User: The target is the divalent-cation tolerance protein CutA from a Gemmatimonadota bacterium: MGDTGAAADATVVDEGAEVVTVLMTAPGAGAAAEVVGQLVEERLVACGNILPGAVSIYRWEGEVHRDDESVVILKTTRRLLSRVLARAEQLHPYDVPELLVHEVADGAGAYLDWVRRECRPGAGA

The starting binder is an antibody Fv: VH: QVQLVQSGAEVKKPGSSVKVSCKASGYSYTLGYIEWVRQAPGQGLEWMGIINSRNGNTDYNQRFKGRVTITADESTSTAYMELSSLRSEDTAVYYCAREKGRRPYILGLWGQGTLVTVSS VL: DIVMTQTPLSLSVTPGQPASISCRSSQSVLFEGGTNNLHWYLQKPGQSPQLLIYEGTKRFSGVPDRFSGSGSGTDFTLKISRVEAEDVGVYYCMQTFQFPHTFGQGTKLEIK

In silico complex, binder last:
């Protein structure tokens, strides 16, 4: 009987517990704060950083526009991601909001653990 | 370019209703947030209400609550404003307006206006 | 409701001279985080309103740089550095801080 127990499960991780970020833009810090506040209240994200002062240049309905916007960095888990995207879209003032997911390759362990703990929506939350 | 094209002028009797249409034509992705504003002859602008065309949510100026109904049909890219129990004071030009870019409430795009005359 | 008060209600200006229009709101229209929900429109004779200035100070695309907006919170000013014949019409401020959205009474600008 050979030695078959070595390293059998060392590389398996719970991908649902992985921390991800969502890049979002909003028409201003006030609108951003309303969306982020509700997502935090519902415990769908651990936090959202609101960075005012972006200048956005984009094509919309056949014309190029230049707008001031705020950029938001949401922190959540992969398990909640589809709910976060759906809820953010419902709350967002734009018809076609920017909601782009980025994987977190690595991070400070205590911070990542904090994100996982806070991202725990309840039935009544 | 996107344009908002409104229905034509109407003459109505007191007590009746009017329904004004507002169609987004040209290169329009969505109808967006459609706001309705009216202007009586020689007077200023008066906000009537708003619809979020994606979800149908509305908000109305309390001066008109109970008489104004705003609706939207994304399949035809058309919003409607219906004003009931018309009075002579409702004689005005009625405008629809929306955002031109992606920012709601910043009315960069206006319809041509629809004159509604209420007289006996 | 937020009441928007414009002064003056009428203004007659020699071509090439500056003009200034005041708009005061009955309560602050500044969102936390620095956005003023105050916009300026011009309605030229026989036309629909057109956007000039949004969020207090930002010039809408295609609007000449002789138009500028200033102010914050409750007190706002639209300035035209050098009035031209095409600037004739009625100027309105509008708040979008809360429903109902409300306009000022309008300021009629004429050339003398």

Where does it sit on the target?

Expert: The heavy chain covers a strand bearing target Tyr58 and Trp60, the acidic loop around Glu61, and a second loop from His92 to Asp95. The light chain reaches target Asp68. Numbering runs sequentially along each chain, without an antibody scheme. All structures and binding effects here are computed, not measured. Each variant is compared with the reference, the best design so far.

User: Should heavy R102W go into the affinity-maturation round?

Expert: No; it is predicted to undermine binding. Heavy Arg102, in CDR-H3, lies against target Tyr58, Trp60 and Tyr94, and its backbone hydrogen-bonds to Tyr58. The variant cannot be placed reliably. A flexible cation may suit this aromatic cluster better than a rigid indole.

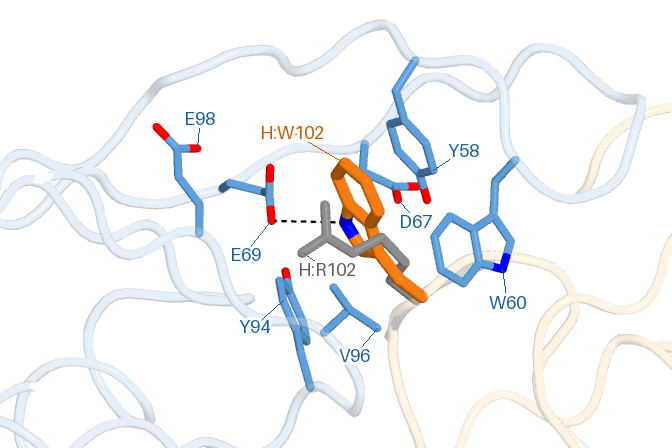
Heavy R102W, with the old side chain gray, the new one orange, and target residues including Tyr58, Trp60 and Tyr94 blue. These views use one predicted model apiece and draw its polar contacts as dashes; a bond that most other predictions lack is treated as absent in the text.

User: How would binding shift if the binder took on heavy G101F?

Expert: It is expected to weaken. Heavy Gly101 in CDR-H3 only grazes target Tyr58, Trp60 and His65, and phenylalanine yields no dependable pose. The loop may need glycine's small size or backbone freedom.

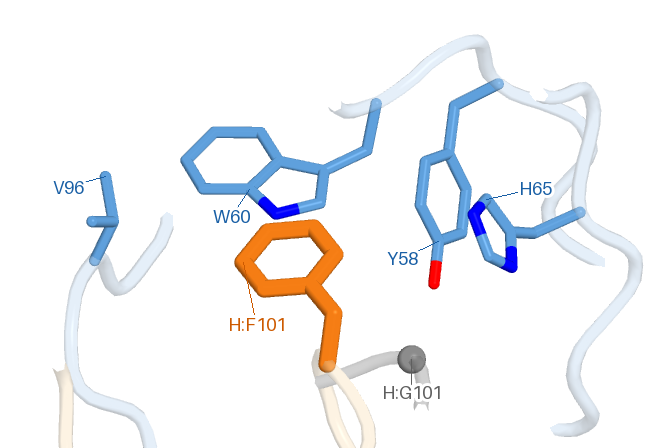
Heavy G101F beside target Tyr58, Trp60, His65 and Val96.

User: Compared with the reference, does heavy P104Y improve binding?

Expert: No, predicted binding declines sharply. Heavy Pro104 in CDR-H3 rests on target Pro93 and Tyr94. The variant's placement is uncertain, but a broad, stiff ring may fit poorly against that loop.

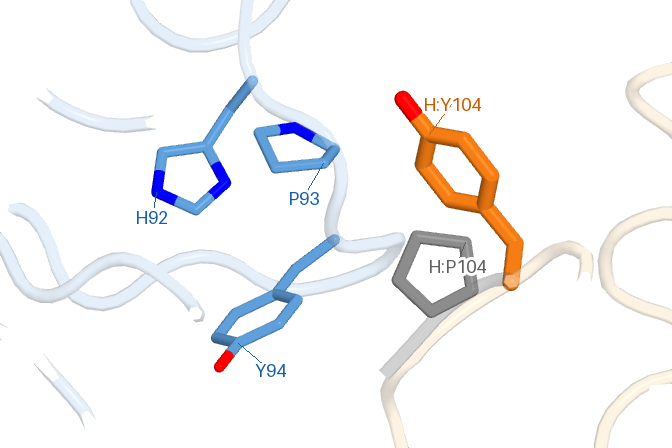
Heavy P104Y with target His92, Pro93 and Tyr94.

User: Light G33M: good idea or bad idea for binding?

Expert: Neither, really. Modelled binding holds steady, so the reference stays. Light Gly33 in CDR-L1 skims target Ala29, while methionine packs against Ala29 and Pro52. The added contact brings no evident benefit.

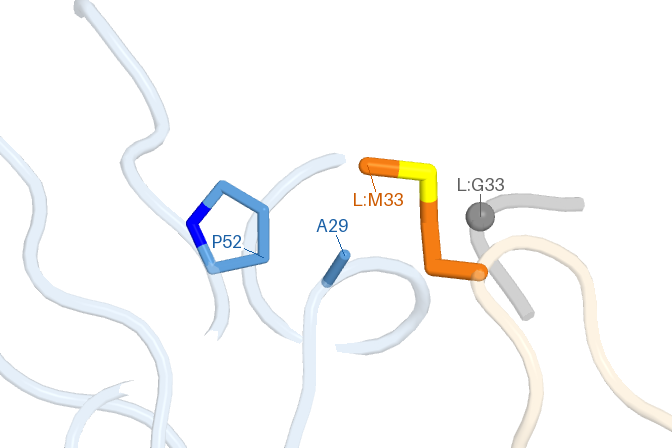
Light G33M near target Ala29 and Pro52.

User: Does binding get worse or better with light F31S?

Expert: Better, by prediction, and this variant becomes the reference. Light Phe31 in CDR-L1 hardly reaches target Glu34, and serine makes no persistent contact, so the contacts do not explain the gain. A small polar group may simply be easier to accommodate near a carboxylate.

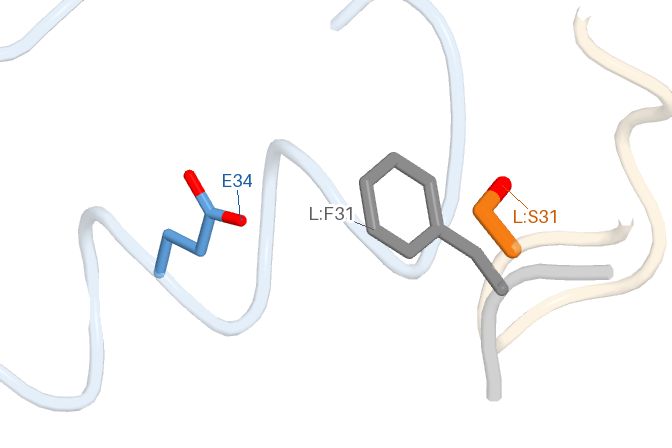
Light F31S next to target Glu34.

User: Is binding preserved, improved or reduced following heavy S28K?

Expert: Greatly reduced, in the prediction. Heavy Ser28 in CDR-H1 just brushes target Glu61. Lysine might seem a natural partner for that acid, yet the variant has no trustworthy pose. So faint an original contact does not account for the loss.

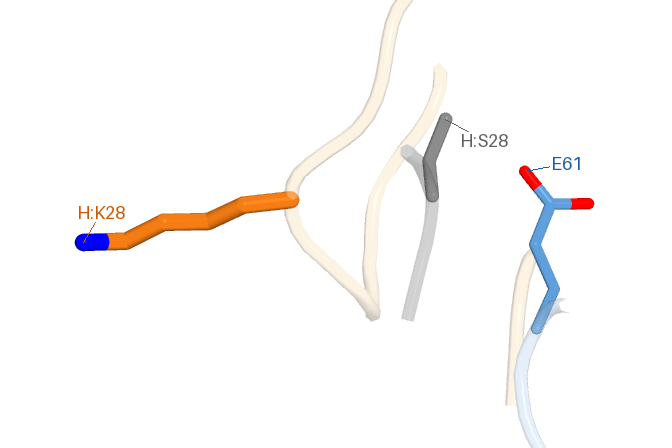
Heavy S28K near target Glu61, with the variant laid onto the earlier design's pose.

User: Should heavy R54N go into the maturation round?

Expert: No; it lowers computed binding. Heavy Arg54 in CDR-H2 hydrogen-bonds to the backbone of target Glu89, His92 and Tyr94 and forms a salt bridge with Asp95. Asparagine touches and hydrogen-bonds to Asp95, but lacks the charge and apparently the reach for the rest.

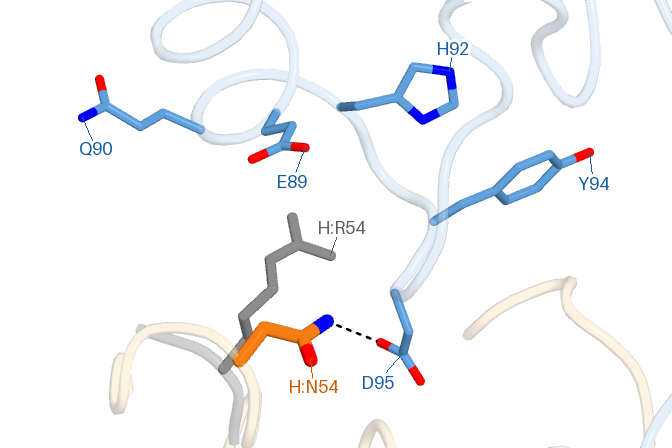
Heavy R54N with target Glu89, His92, Tyr94 and Asp95.

User: How would binding shift with heavy R54A?

Expert: It is predicted to weaken. Alanine gives up arginine's hydrogen bonds and salt bridge, keeping only a glancing contact with target Asp95. Elsewhere, heavy Arg102 gains a bond to the backbone of target Val96 but loses its salt bridge with Glu69. Both replacements suggest that heavy position 54 benefits from a long, positive hydrogen-bond donor.

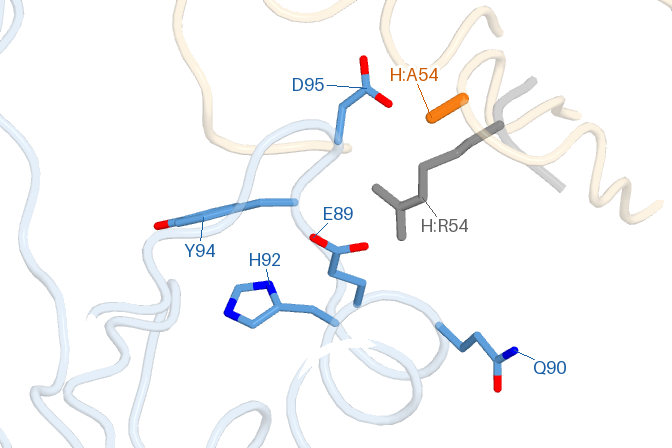
Heavy R54A with target Glu89, His92, Tyr94 and Asp95.

User: Does heavy Y27F improve on the reference?

Expert: No, predicted binding is on a par, and tyrosine stays. Either ring at this CDR-H1 position leans on target Glu61, suggesting the hydroxyl adds little. Heavy Tyr29 loses a bond to the backbone of target Glu61, and heavy Arg103 leaves target Asp67, without apparent cost.

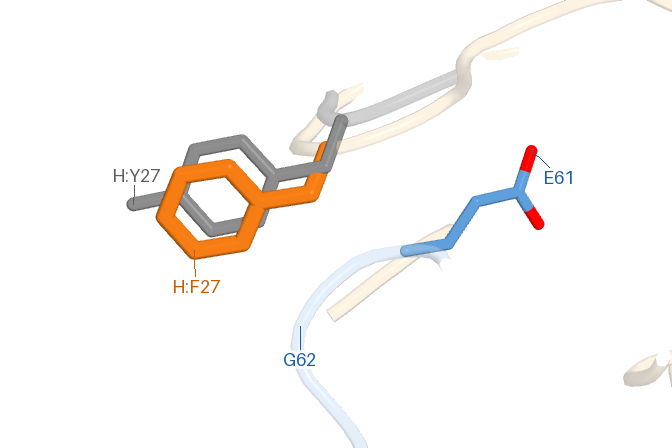
Heavy Y27F beside target Glu61 and Gly62.

User: Light K58Y: good idea or bad?

Expert: Bad idea; modelled binding drops steeply. Light Lys58 in CDR-L2 forms a salt bridge with target Asp68. Neutral tyrosine cannot replace that pairing, which may be why no convincing pose emerges.

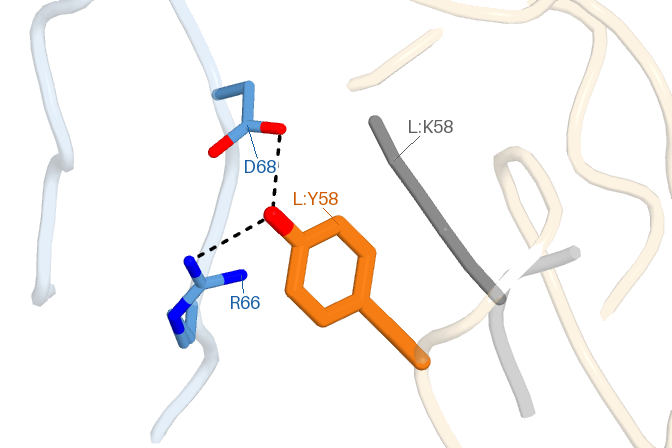
Light K58Y near target Arg66 and Asp68.

User: Is binding worse or better with heavy K100H?

Expert: Much worse, according to the prediction. Heavy Lys100 in CDR-H3 pairs its charge with target Glu63. The variant's pose is unresolved, but histidine, shorter and mostly uncharged, probably cannot sustain that salt bridge.

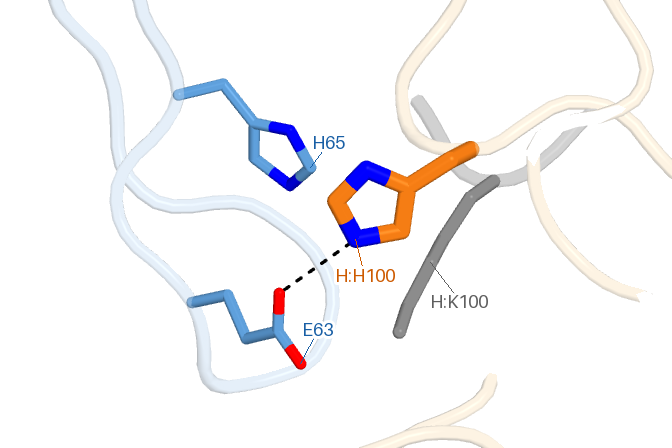
Heavy K100H with target Glu63 and His65.

User: Is binding preserved, improved or reduced following heavy Y29A?

Expert: Reduced, as modelled. Heavy Tyr29 in CDR-H1 lies against target Trp60 and Glu61 and hydrogen-bonds with the latter, whereas alanine scarcely meets Glu61. Heavy Thr30 picks up bonds to target Glu61 but leaves Asp95, and heavy Tyr27 loses its packing on Glu61. The ring seems to help seat the loop in this pose.

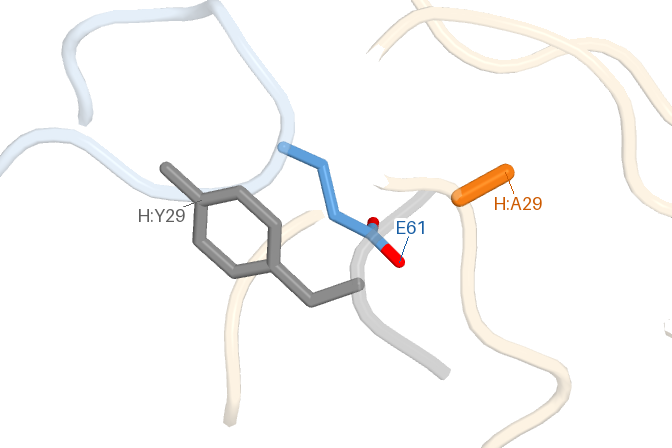
Heavy Y29A near target Glu61, with the old binder laid onto the new pose.

User: Should heavy R98Y go into the maturation round?

Expert: No; it is expected to undermine binding severely. Heavy Arg98, at the base of CDR-H3, makes a salt bridge with target Glu61. Tyrosine leaves the complex without a reliable arrangement, plausibly because that acid loses its countercharge.

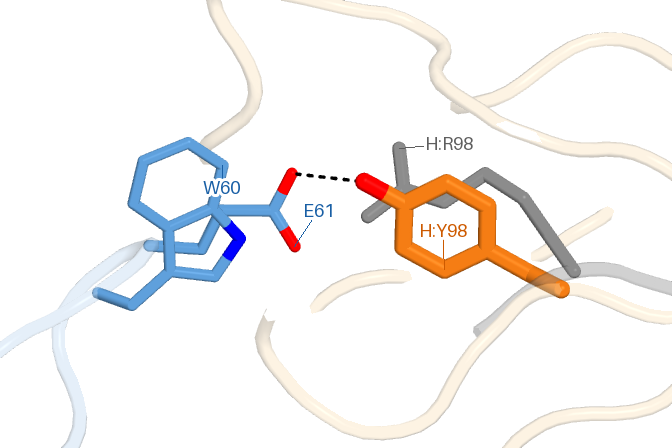
Heavy R98Y beside target Trp60 and Glu61.

User: How would binding shift if the binder took on heavy P104K?

Expert: It is predicted to strengthen, and the mutation joins light F31S in the reference. Where proline rests on target Pro93, lysine hydrogen-bonds to the backbone of Glu89, Gln90 and His92, packs along Tyr94 and Asp95, and makes a backbone-to-backbone bond with Pro93. Unlike tyrosine, it offers a slender chain with a positive tip, which likely suits the carbonyls at the end of a target helix.

The pose also shifts. Heavy Tyr29 loses its hold on target Trp60 and Glu61, while the backbone of heavy Gly101 bonds to Trp60. Target Asp95 gains packing from heavy Tyr33 and a backbone bond with heavy Arg102. The benefit may come partly from this rearrangement.

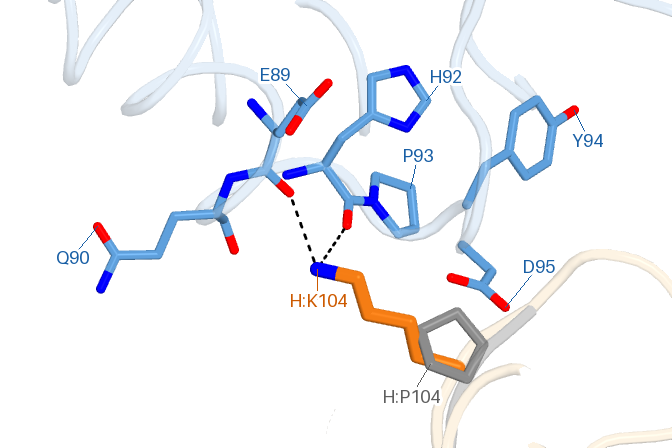
Heavy P104K with target Glu89, Gln90 and His92 through Asp95, the old binder laid onto the new pose.

User: Compared with that reference, does heavy R103L improve binding?

Expert: Yes, computed binding improves, and the mutation is carried forward. Heavy Arg103 in CDR-H3 contacts target Pro27 and Tyr94 without a salt bridge. Leucine settles against Pro93 and Tyr94, and heavy Lys104 gains packing on target Pro93. A compact hydrophobic side chain appears to match those rings better than an unpaired charge.

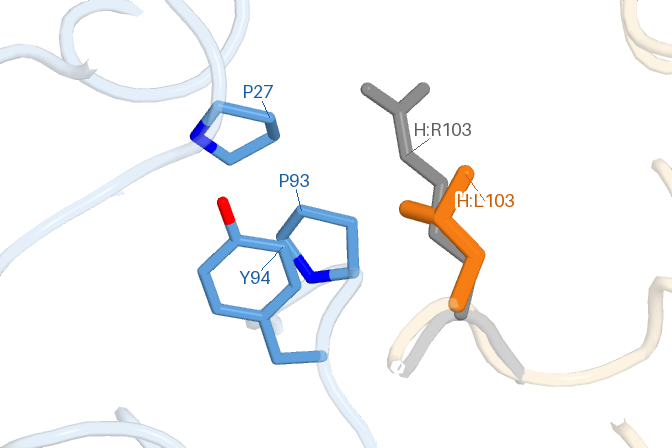
Heavy R103L with target Pro27, Pro93 and Tyr94.

User: Heavy Y27F on this reference: good idea or bad?

Expert: Neither; predicted binding holds steady, and the reference is unchanged. Tyrosine touches target Glu61 and Gly62, phenylalanine only Gly62. Target Glu61 also loses contact with heavy Val2 but gains a bond from the backbone of heavy Gly101. Again the hydroxyl seems dispensable.

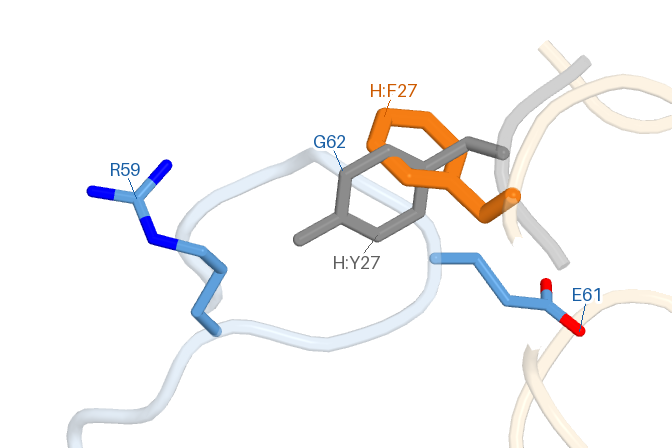
Heavy Y27F near target Arg59, Glu61 and Gly62.

User: Which design ranks best overall?

Expert: The variant with light F31S + heavy P104K + heavy R103L, predicted to bind far better than the start. Its sequence is: VH: QVQLVQSGAEVKKPGSSVKVSCKASGYSYTLGYIEWVRQAPGQGLEWMGIINSRNGNTDYNQRFKGRVTITADESTSTAYMELSSLRSEDTAVYYCAREKGRLKYILGLWGQGTLVTVSS VL: DIVMTQTPLSLSVTPGQPASISCRSSQSVLSEGGTNNLHWYLQKPGQSPQLLIYEGTKRFSGVPDRFSGSGSGTDFTLKISRVEAEDVGVYYCMQTFQFPHTFGQGTKLEIK

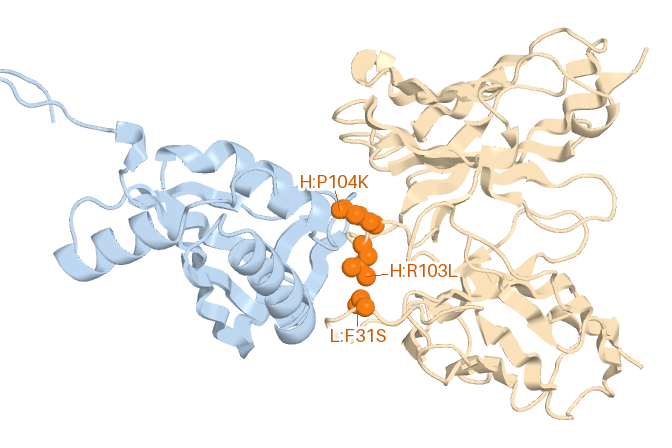
The whole final complex, with the target pale blue, the binder pale orange, and side chains that differ from the start as orange spheres.

User: What does this target want from a binder?

Expert: The predictions favor flexible positive side chains around a small hydrophobic patch. In the confidently modelled final interface, heavy Arg98 pairs with target Glu61, and heavy Arg54 with target Asp95. Heavy Arg102 lies among target Tyr58, Trp60 and Tyr94 while pairing with Glu69. Heavy Lys104 reaches the backbone of target Glu89, Gln90 and His92, and heavy Leu103 covers target Pro93 and Tyr94.

Around these, the predictions favor glycine over phenylalanine at heavy 101, either tyrosine or phenylalanine at heavy 27, and serine at light 31, which hydrogen-bonds to target Glu34 in the final pose. Heavy Tyr29, heavy Lys100 and light Lys58 also seem worth keeping, though the evidence predates the pose shift and they are not among the final contacts.

They disfavor shortening heavy Arg54, swapping the charge-paired lysines and arginines for rings, and putting tyrosine at heavy 104. Positive charge also needs the proper placement: lysine is favored at heavy 104 but best avoided at heavy 28, even with a target acid nearby.